# Nanobody substitutions against ribosomal protein uS15

The target is small ribosomal subunit protein uS15.

Target sequence: MYLDQKEKEDIFTKHGKGAKDTGSAEGQIALFTYRINHLTGHLKKNRKDYNTERSLVKLVGKRRSLLDYLTKKDVLRYRAIVKELGLRK

Starting nanobody: QVQLQESGGGLVQAGSSLRLACAATGSIFSKLILGWYRQAPGKQRGMVAIILRSGIAIYADSVKGRFTISRDNAKNTVYLQMNSLKPEDTATYYCHAAIPGKGFLAPNSPDYWGQGTQVTVSS

All structures and binding outcomes here were predicted by computation, and none was measured experimentally.

## CDR2 beside the target's D10

Round 1 made R53Y+G103D in the starting nanobody (numbered sequentially along the chain). In CDR2, R53 formed a salt bridge and a backbone hydrogen bond with the target's D10 and lay against the like-charged K6, while G103 in CDR3 had no stable contact. Predicted affinity fell sharply, and the variant could not be placed reliably. Losing the salt bridge was a plausible cause, though the new aspartate may have contributed.

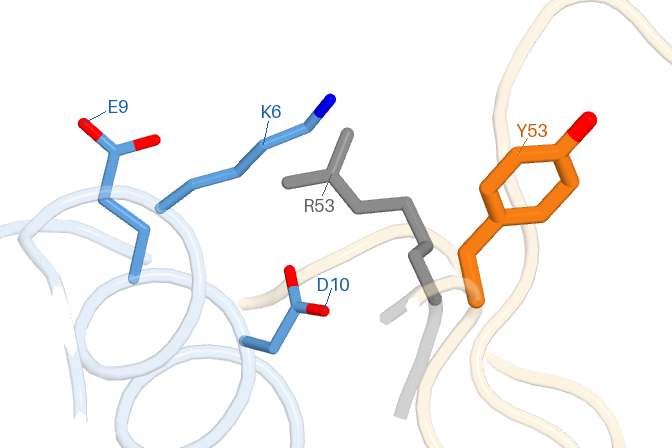
R53Y overlaid on the earlier pose near target K6, E9 and D10, with the old side chain gray, the new one orange and target residues blue. Throughout, dashed lines are the polar contacts of just the one model drawn; the text counts only contacts that most of the models share.

Round 2 applied R53E alone to the parent, meaning the best design so far, reversing the charge that paired with D10. The calculation strongly disfavored it and gave no dependable binding mode. Glutamate would face the target's acidic E9 and D10, so attraction had probably become repulsion.

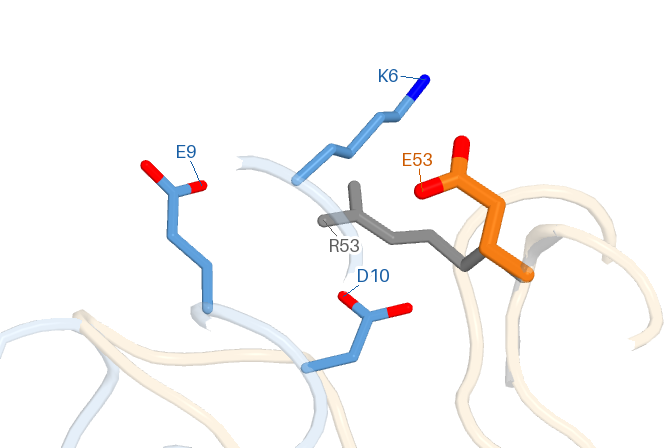
R53E overlaid on the parent's pose near target K6, E9 and D10.

## The contacts around target K14 and Y34

Round 3 combined I58L+H96D. I58 in CDR2 rested on the target's Y34, and H96 in CDR3 lay against its K14. The result was a large predicted gain, and this variant became the parent. L58 reached T33 as well as Y34, and D96 formed a salt bridge with K14. Broader packing and a complementary charge could both have helped, but their shares were not separated.

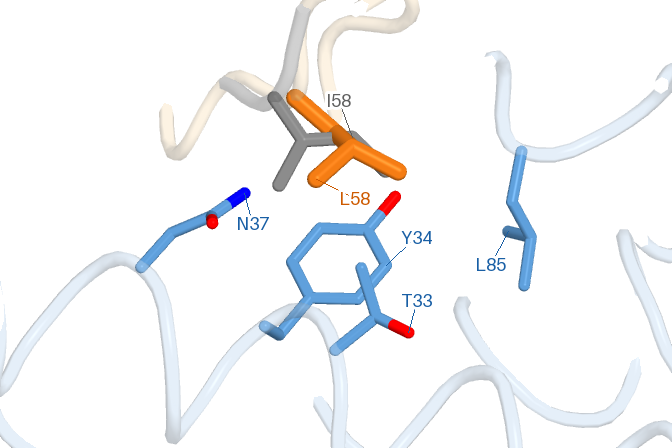
I58L beside target T33, Y34, N37 and L85.

Round 4 tried I33S+L58R. The binder's I33, in CDR1, touched target D10 and T13, while L58 covered T33 and Y34. The pair was predicted to destabilize the complex severely, and no trustworthy arrangement emerged. Both substitutions replaced hydrophobic packing groups with polar ones, and either could have been responsible.

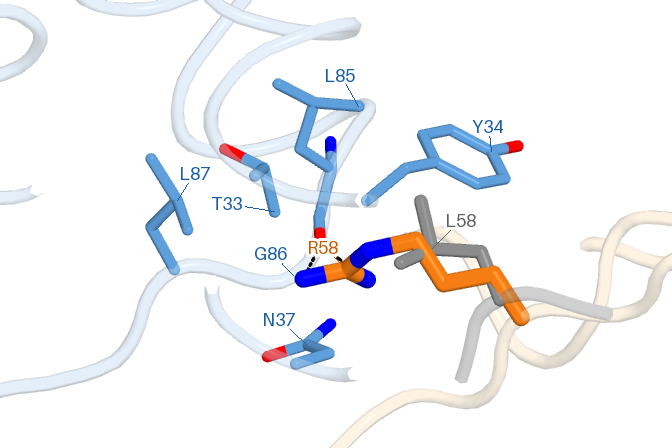
L58R among target T33, Y34, N37 and L85 to L87.

Round 5 introduced D96W+A98E in CDR3, where D96 paired with the target's K14 and A98 only grazed it. Predicted affinity dropped steeply, leaving the binder's placement uncertain. Tryptophan could not keep the salt bridge and may have crowded the lysine. The added glutamate evidently did not compensate.

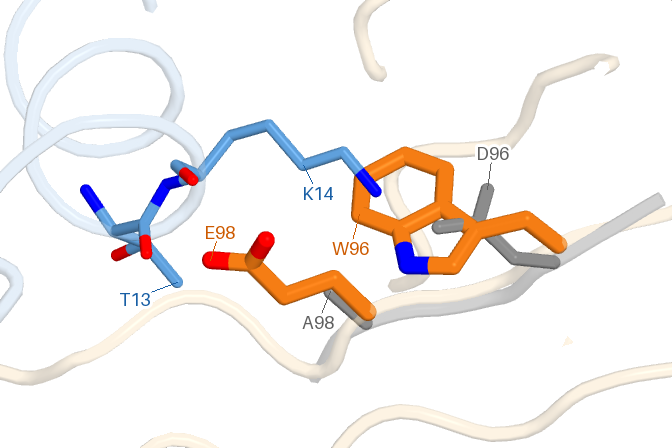
D96W+A98E overlaid on the parent's pose near target T13 and K14.

Round 6 made A57T at a CDR2 position that scarcely met the target's Y34. The calculation favored it, and it was carried forward. T57 remained just as peripheral, so the contacts did not explain the gain.

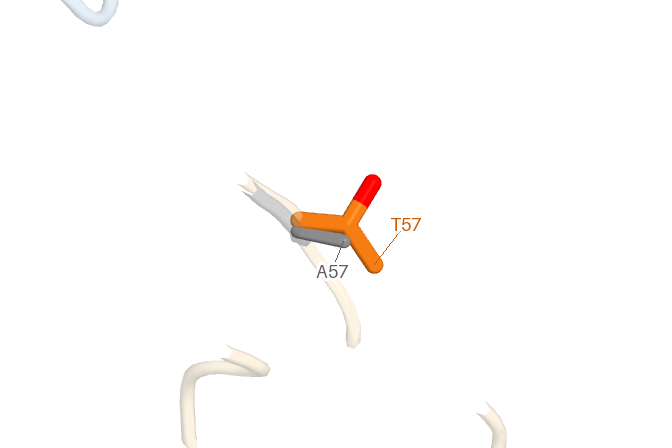
A57T, with no target residue near enough to be drawn.

Round 7 shortened the neighboring side chain with I56V. I56 lay against target Y2, E7 and Y34. Predicted affinity was essentially unchanged, and the parent was kept. Valine retained E7 and Y34 but not Y2, suggesting that isoleucine's extra carbon contributed little.

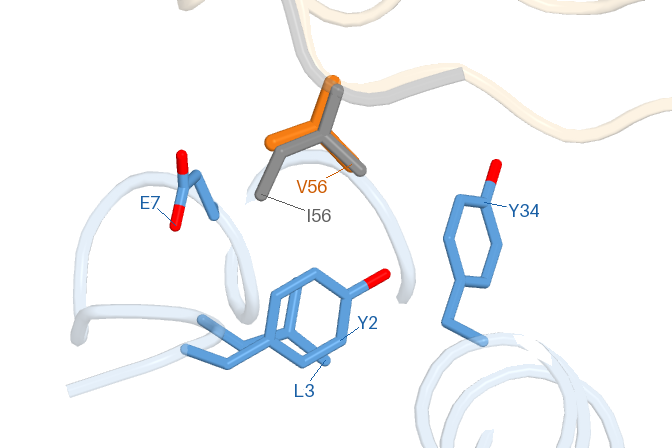
I56V beside target Y2, L3, E7 and Y34.

## The middle of CDR2 and the CDR3 loop

Round 8 paired L52W+N108S. L52 in CDR2 nestled against target D10, I11 and Y34, and N108 in CDR3 hydrogen-bonded to the backbone of G18. A large predicted loss followed. The nanobody bound in a different orientation, with W52 making no consistent contact and S108 just brushing the target's K45. Tryptophan was perhaps too bulky for leucine's site, although the lost hydrogen bond could also have mattered.

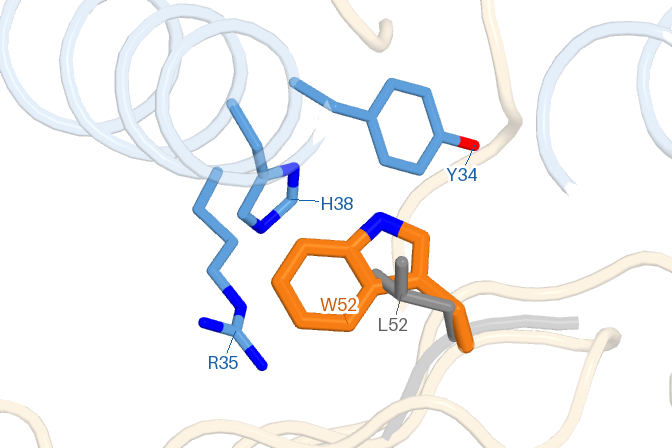
L52W with the parent overlaid on the variant's pose, near target Y34, R35 and H38.

Round 9 tested L105Y+P110D in CDR3, whose original residues only skimmed target K20 and K17, respectively. The calculation showed no real preference, so the parent stayed. Y105 grazed K17, D110 found no lasting partner, and the binder's N108 gained hydrogen bonds to K14 and E84. This stretch seemed able to rearrange with little net effect.

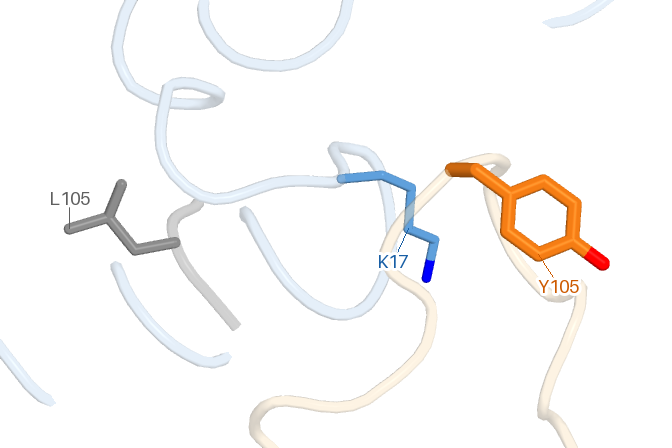
L105Y with the parent overlaid on the variant's pose, near target K17.

Round 10 made L52T+G103D. L52 contacted target D10, I11 and Y34, whereas G103 lay at the fringe of E9. These substitutions were predicted to diminish binding greatly, and no reliable complex was obtained. Threonine may have underfilled leucine's site, and aspartate may have been repelled by E9. Since G103D had also been paired in round 1, its own effect remained unknown.

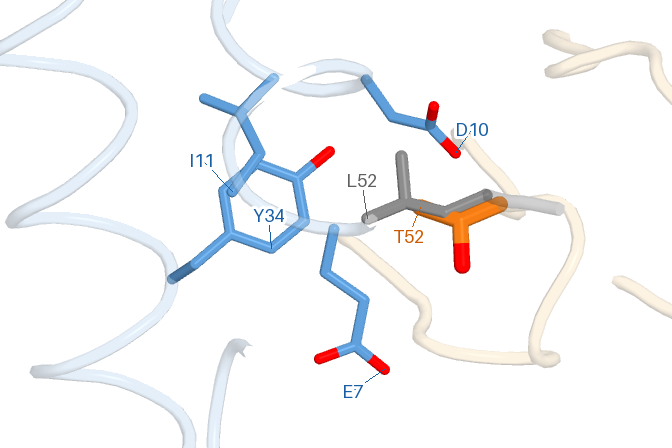
L52T overlaid on the parent's pose near target E7, D10, I11 and Y34.

Round 11 combined I56V+L105G. I56 still touched target Y2, E7 and Y34, and L105 had marginal contact with K20. The pair was predicted to boost binding and became the new parent. V56 kept all three neighbors this time, while G105 made no persistent contact. Because I56V alone had been neutral on the same parent, the gain pointed to L105G or to the combination. Glycine may have let CDR3 settle differently, but the contacts offered no direct explanation.

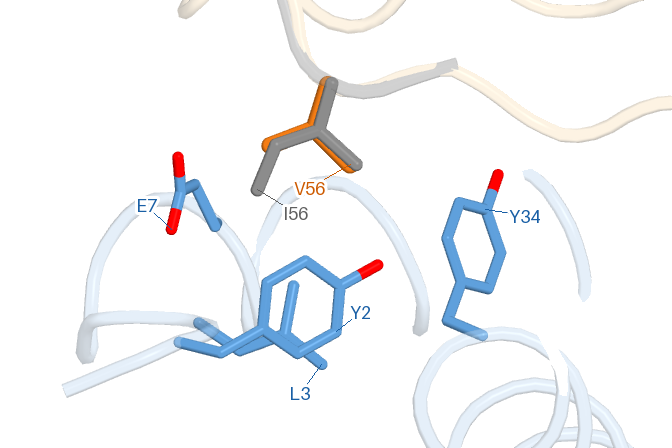
I56V beside target Y2, L3, E7 and Y34.

## CDR2 along the target's E7 and Y34

Round 12 introduced S54D in CDR2, where the serine hydrogen-bonded to the target's E7. Predicted affinity fell a long way. The nanobody shifted, and D54 sat close to the target's D4 and E7 without that hydrogen bond. Replacing a donor with a negative charge beside two acidic residues was the likely cause.

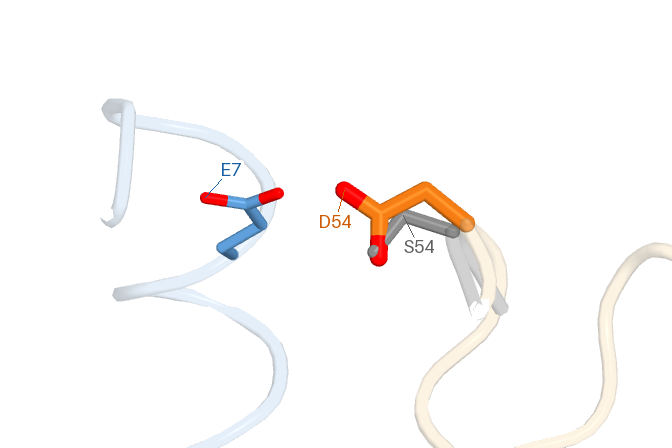
S54D beside target E7.

Round 13 tried L52F+N108D. In this parent, L52 touched target E7, D10, I11 and Y34, while N108 lay against T13 and hydrogen-bonded to its backbone. The calculation disfavored the pair. F52 exchanged E7 for K14, and D108 lost stable contact. Elsewhere, the binder's F104 picked up target K8 and F12, L58 traded T33 for L85, and V56 lost Y2. The site apparently accommodated the ring, but the altered packing or the missing hydrogen bond may have carried a cost.

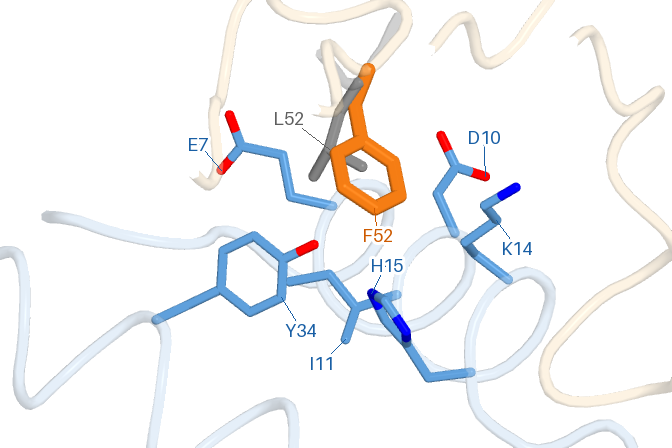
L52F among target E7, D10, I11, K14, H15 and Y34.

Round 14 made L58S alone, at the leucine spanning target T33 and Y34. It was predicted to destabilize the complex. Serine kept Y34 but no longer reached T33, which supported the inference that a larger hydrophobic side chain suits this position.

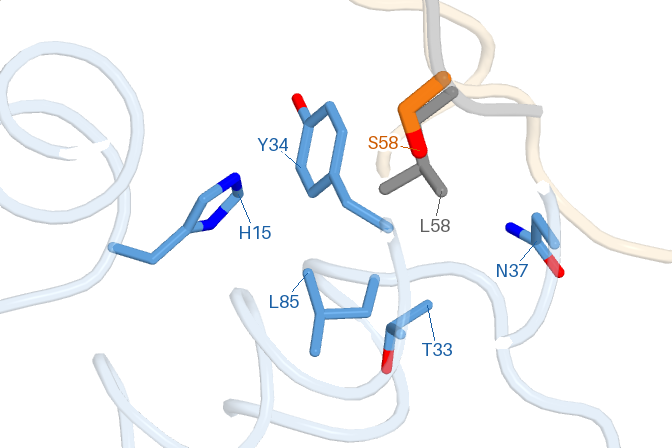
L58S near target H15, T33, Y34, N37 and L85.

## The CDR loops around target D10

Round 15 changed adjacent residues with L52D+R53H. L52 sat against target E7, D10, I11 and Y34, and R53 supplied the salt bridge to D10. The predicted loss was large, with no credible docking. Aspartate probably suited the acidic and hydrophobic surroundings poorly, and histidine, shorter and mostly neutral, was unlikely to replace arginine's charge pairing.

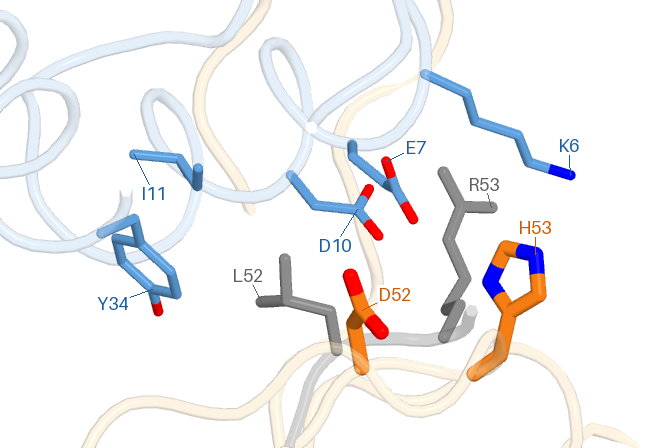
L52D+R53H overlaid on the parent's pose near target K6, E7, D10, I11 and Y34.

Round 16 tested I33R+R53N. I33 rested on target D10 and K14, and R53 was paired with D10. The calculation strongly disfavored this variant. It adopted another binding mode, in which R33 had no regular partner and N53 made a backbone hydrogen bond with the target's E84. An arginine at 33 did not stand in for the one at 53, possibly because it would lie near the positive K14.

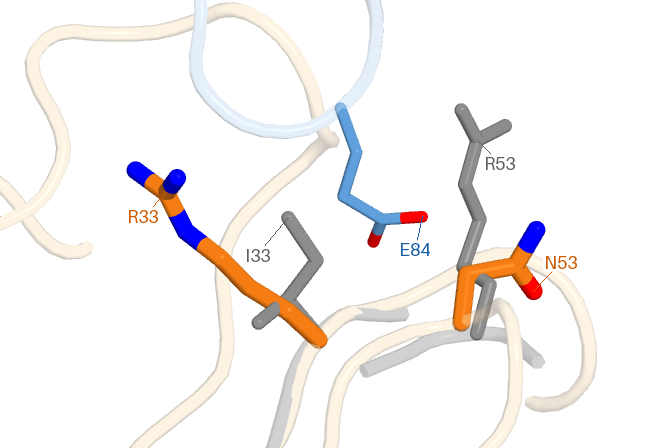
I33R+R53N with the parent overlaid on the variant's pose, near target E84.

Round 17 put small residues at the same positions with I33A+R53S, replacing the side chains that met target D10 and K14. Predicted affinity again fell sharply. The nanobody reoriented, and both A33 and S53 hydrogen-bonded to the target's E84. Those new bonds apparently could not make up for the original packing and salt bridge.

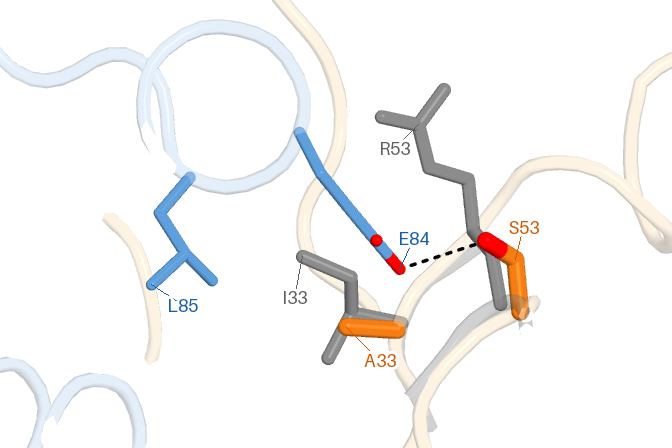
I33A+R53S with the parent overlaid on the variant's pose, near target E84 and L85.

Round 18 made P100R in CDR3, where proline lightly touched target D10 and T13. Predicted affinity held about level, and the substitution was not kept. R100 formed a salt bridge with E9 and leaned on A19. An exposed ion pair competes with water, which may explain why these contacts brought no net benefit.

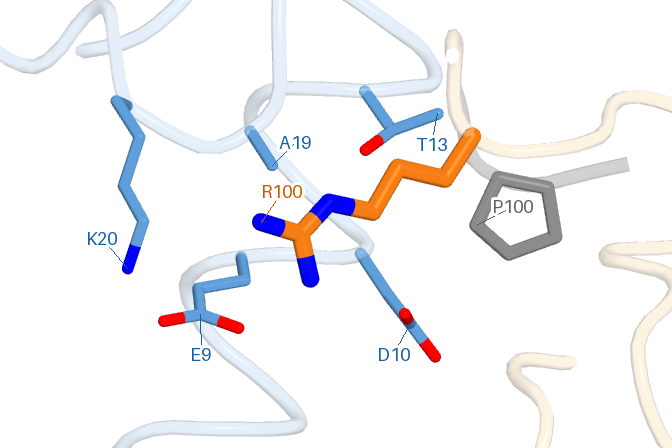
P100R near target E9, D10, T13, A19 and K20.

Round 19 combined L52R+R53I, replacing the leucine that contacted target E7, D10, I11 and Y34 and the arginine that paired with D10. This was predicted to diminish binding drastically. In a different orientation, R52 hydrogen-bonded to the backbone of target T13, K14 and G16, while I53 hardly reached E84. The order of hydrophobic and positive side chains seemed to matter as much as their presence.

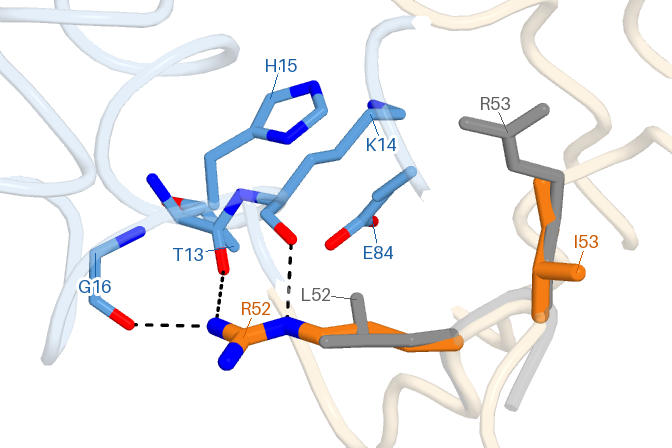
L52R+R53I with the parent overlaid on the variant's pose, near target T13 to G16 and E84.

## The whole interface

The best design came from round 11 and carried I56V+A57T+I58L+H96D+L105G. It showed a large predicted gain over the starting nanobody, with a confidently modelled interface.

Final nanobody: QVQLQESGGGLVQAGSSLRLACAATGSIFSKLILGWYRQAPGKQRGMVAIILRSGVTLYADSVKGRFTISRDNAKNTVYLQMNSLKPEDTATYYCDAAIPGKGFGAPNSPDYWGQGTQVTVSS

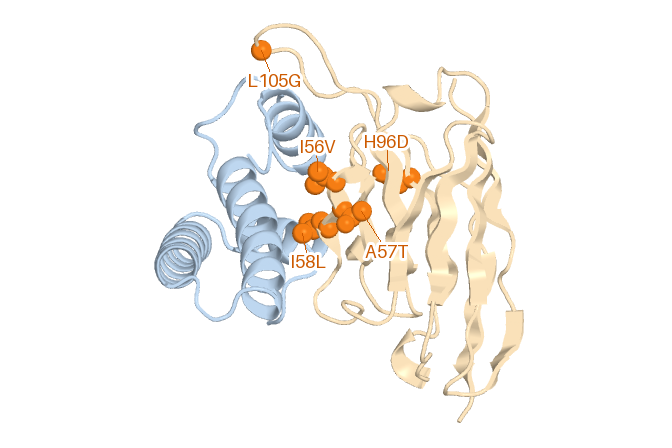
The final complex, with the target pale blue, the binder pale orange and the side chains that differ from the start as orange spheres.

The predictions favored a binder that matched the charges along the target helix bearing E7, D10 and K14. That meant a small neutral hydrogen-bond donor at binder position 54 for E7, arginine at 53 for D10, and aspartate at 96 for K14, which the binder's D111 also paired with. Every variant lacking R53 suffered a large predicted loss, although only R53E isolated that position.

Around these polar contacts, the calculation favored aliphatic side chains: isoleucine at 33, leucine at 52 against target I11 and Y34, valine or isoleucine at 56, and leucine at 58 across T33 and Y34. The evidence at 33 and 52 came only from paired substitutions. T57 and G105 belonged to favored variants without making substantial contact themselves.

The framework completed the modelled interface, though these positions were never varied. Binder Y37 hydrogen-bonded to target K14 and E84, I50 touched K14, M47 and D61 made backbone hydrogen bonds with K83 and G86, and K64 hydrogen-bonded to N37.

The predictions argued against acidic residues facing target E7 or D10, against polar replacements at binder positions 33, 52 and 58, and, less certainly, against aromatic bulk at 52 or 96. They also gave no reward for added contacts at the edge of CDR3 in rounds 9 and 18.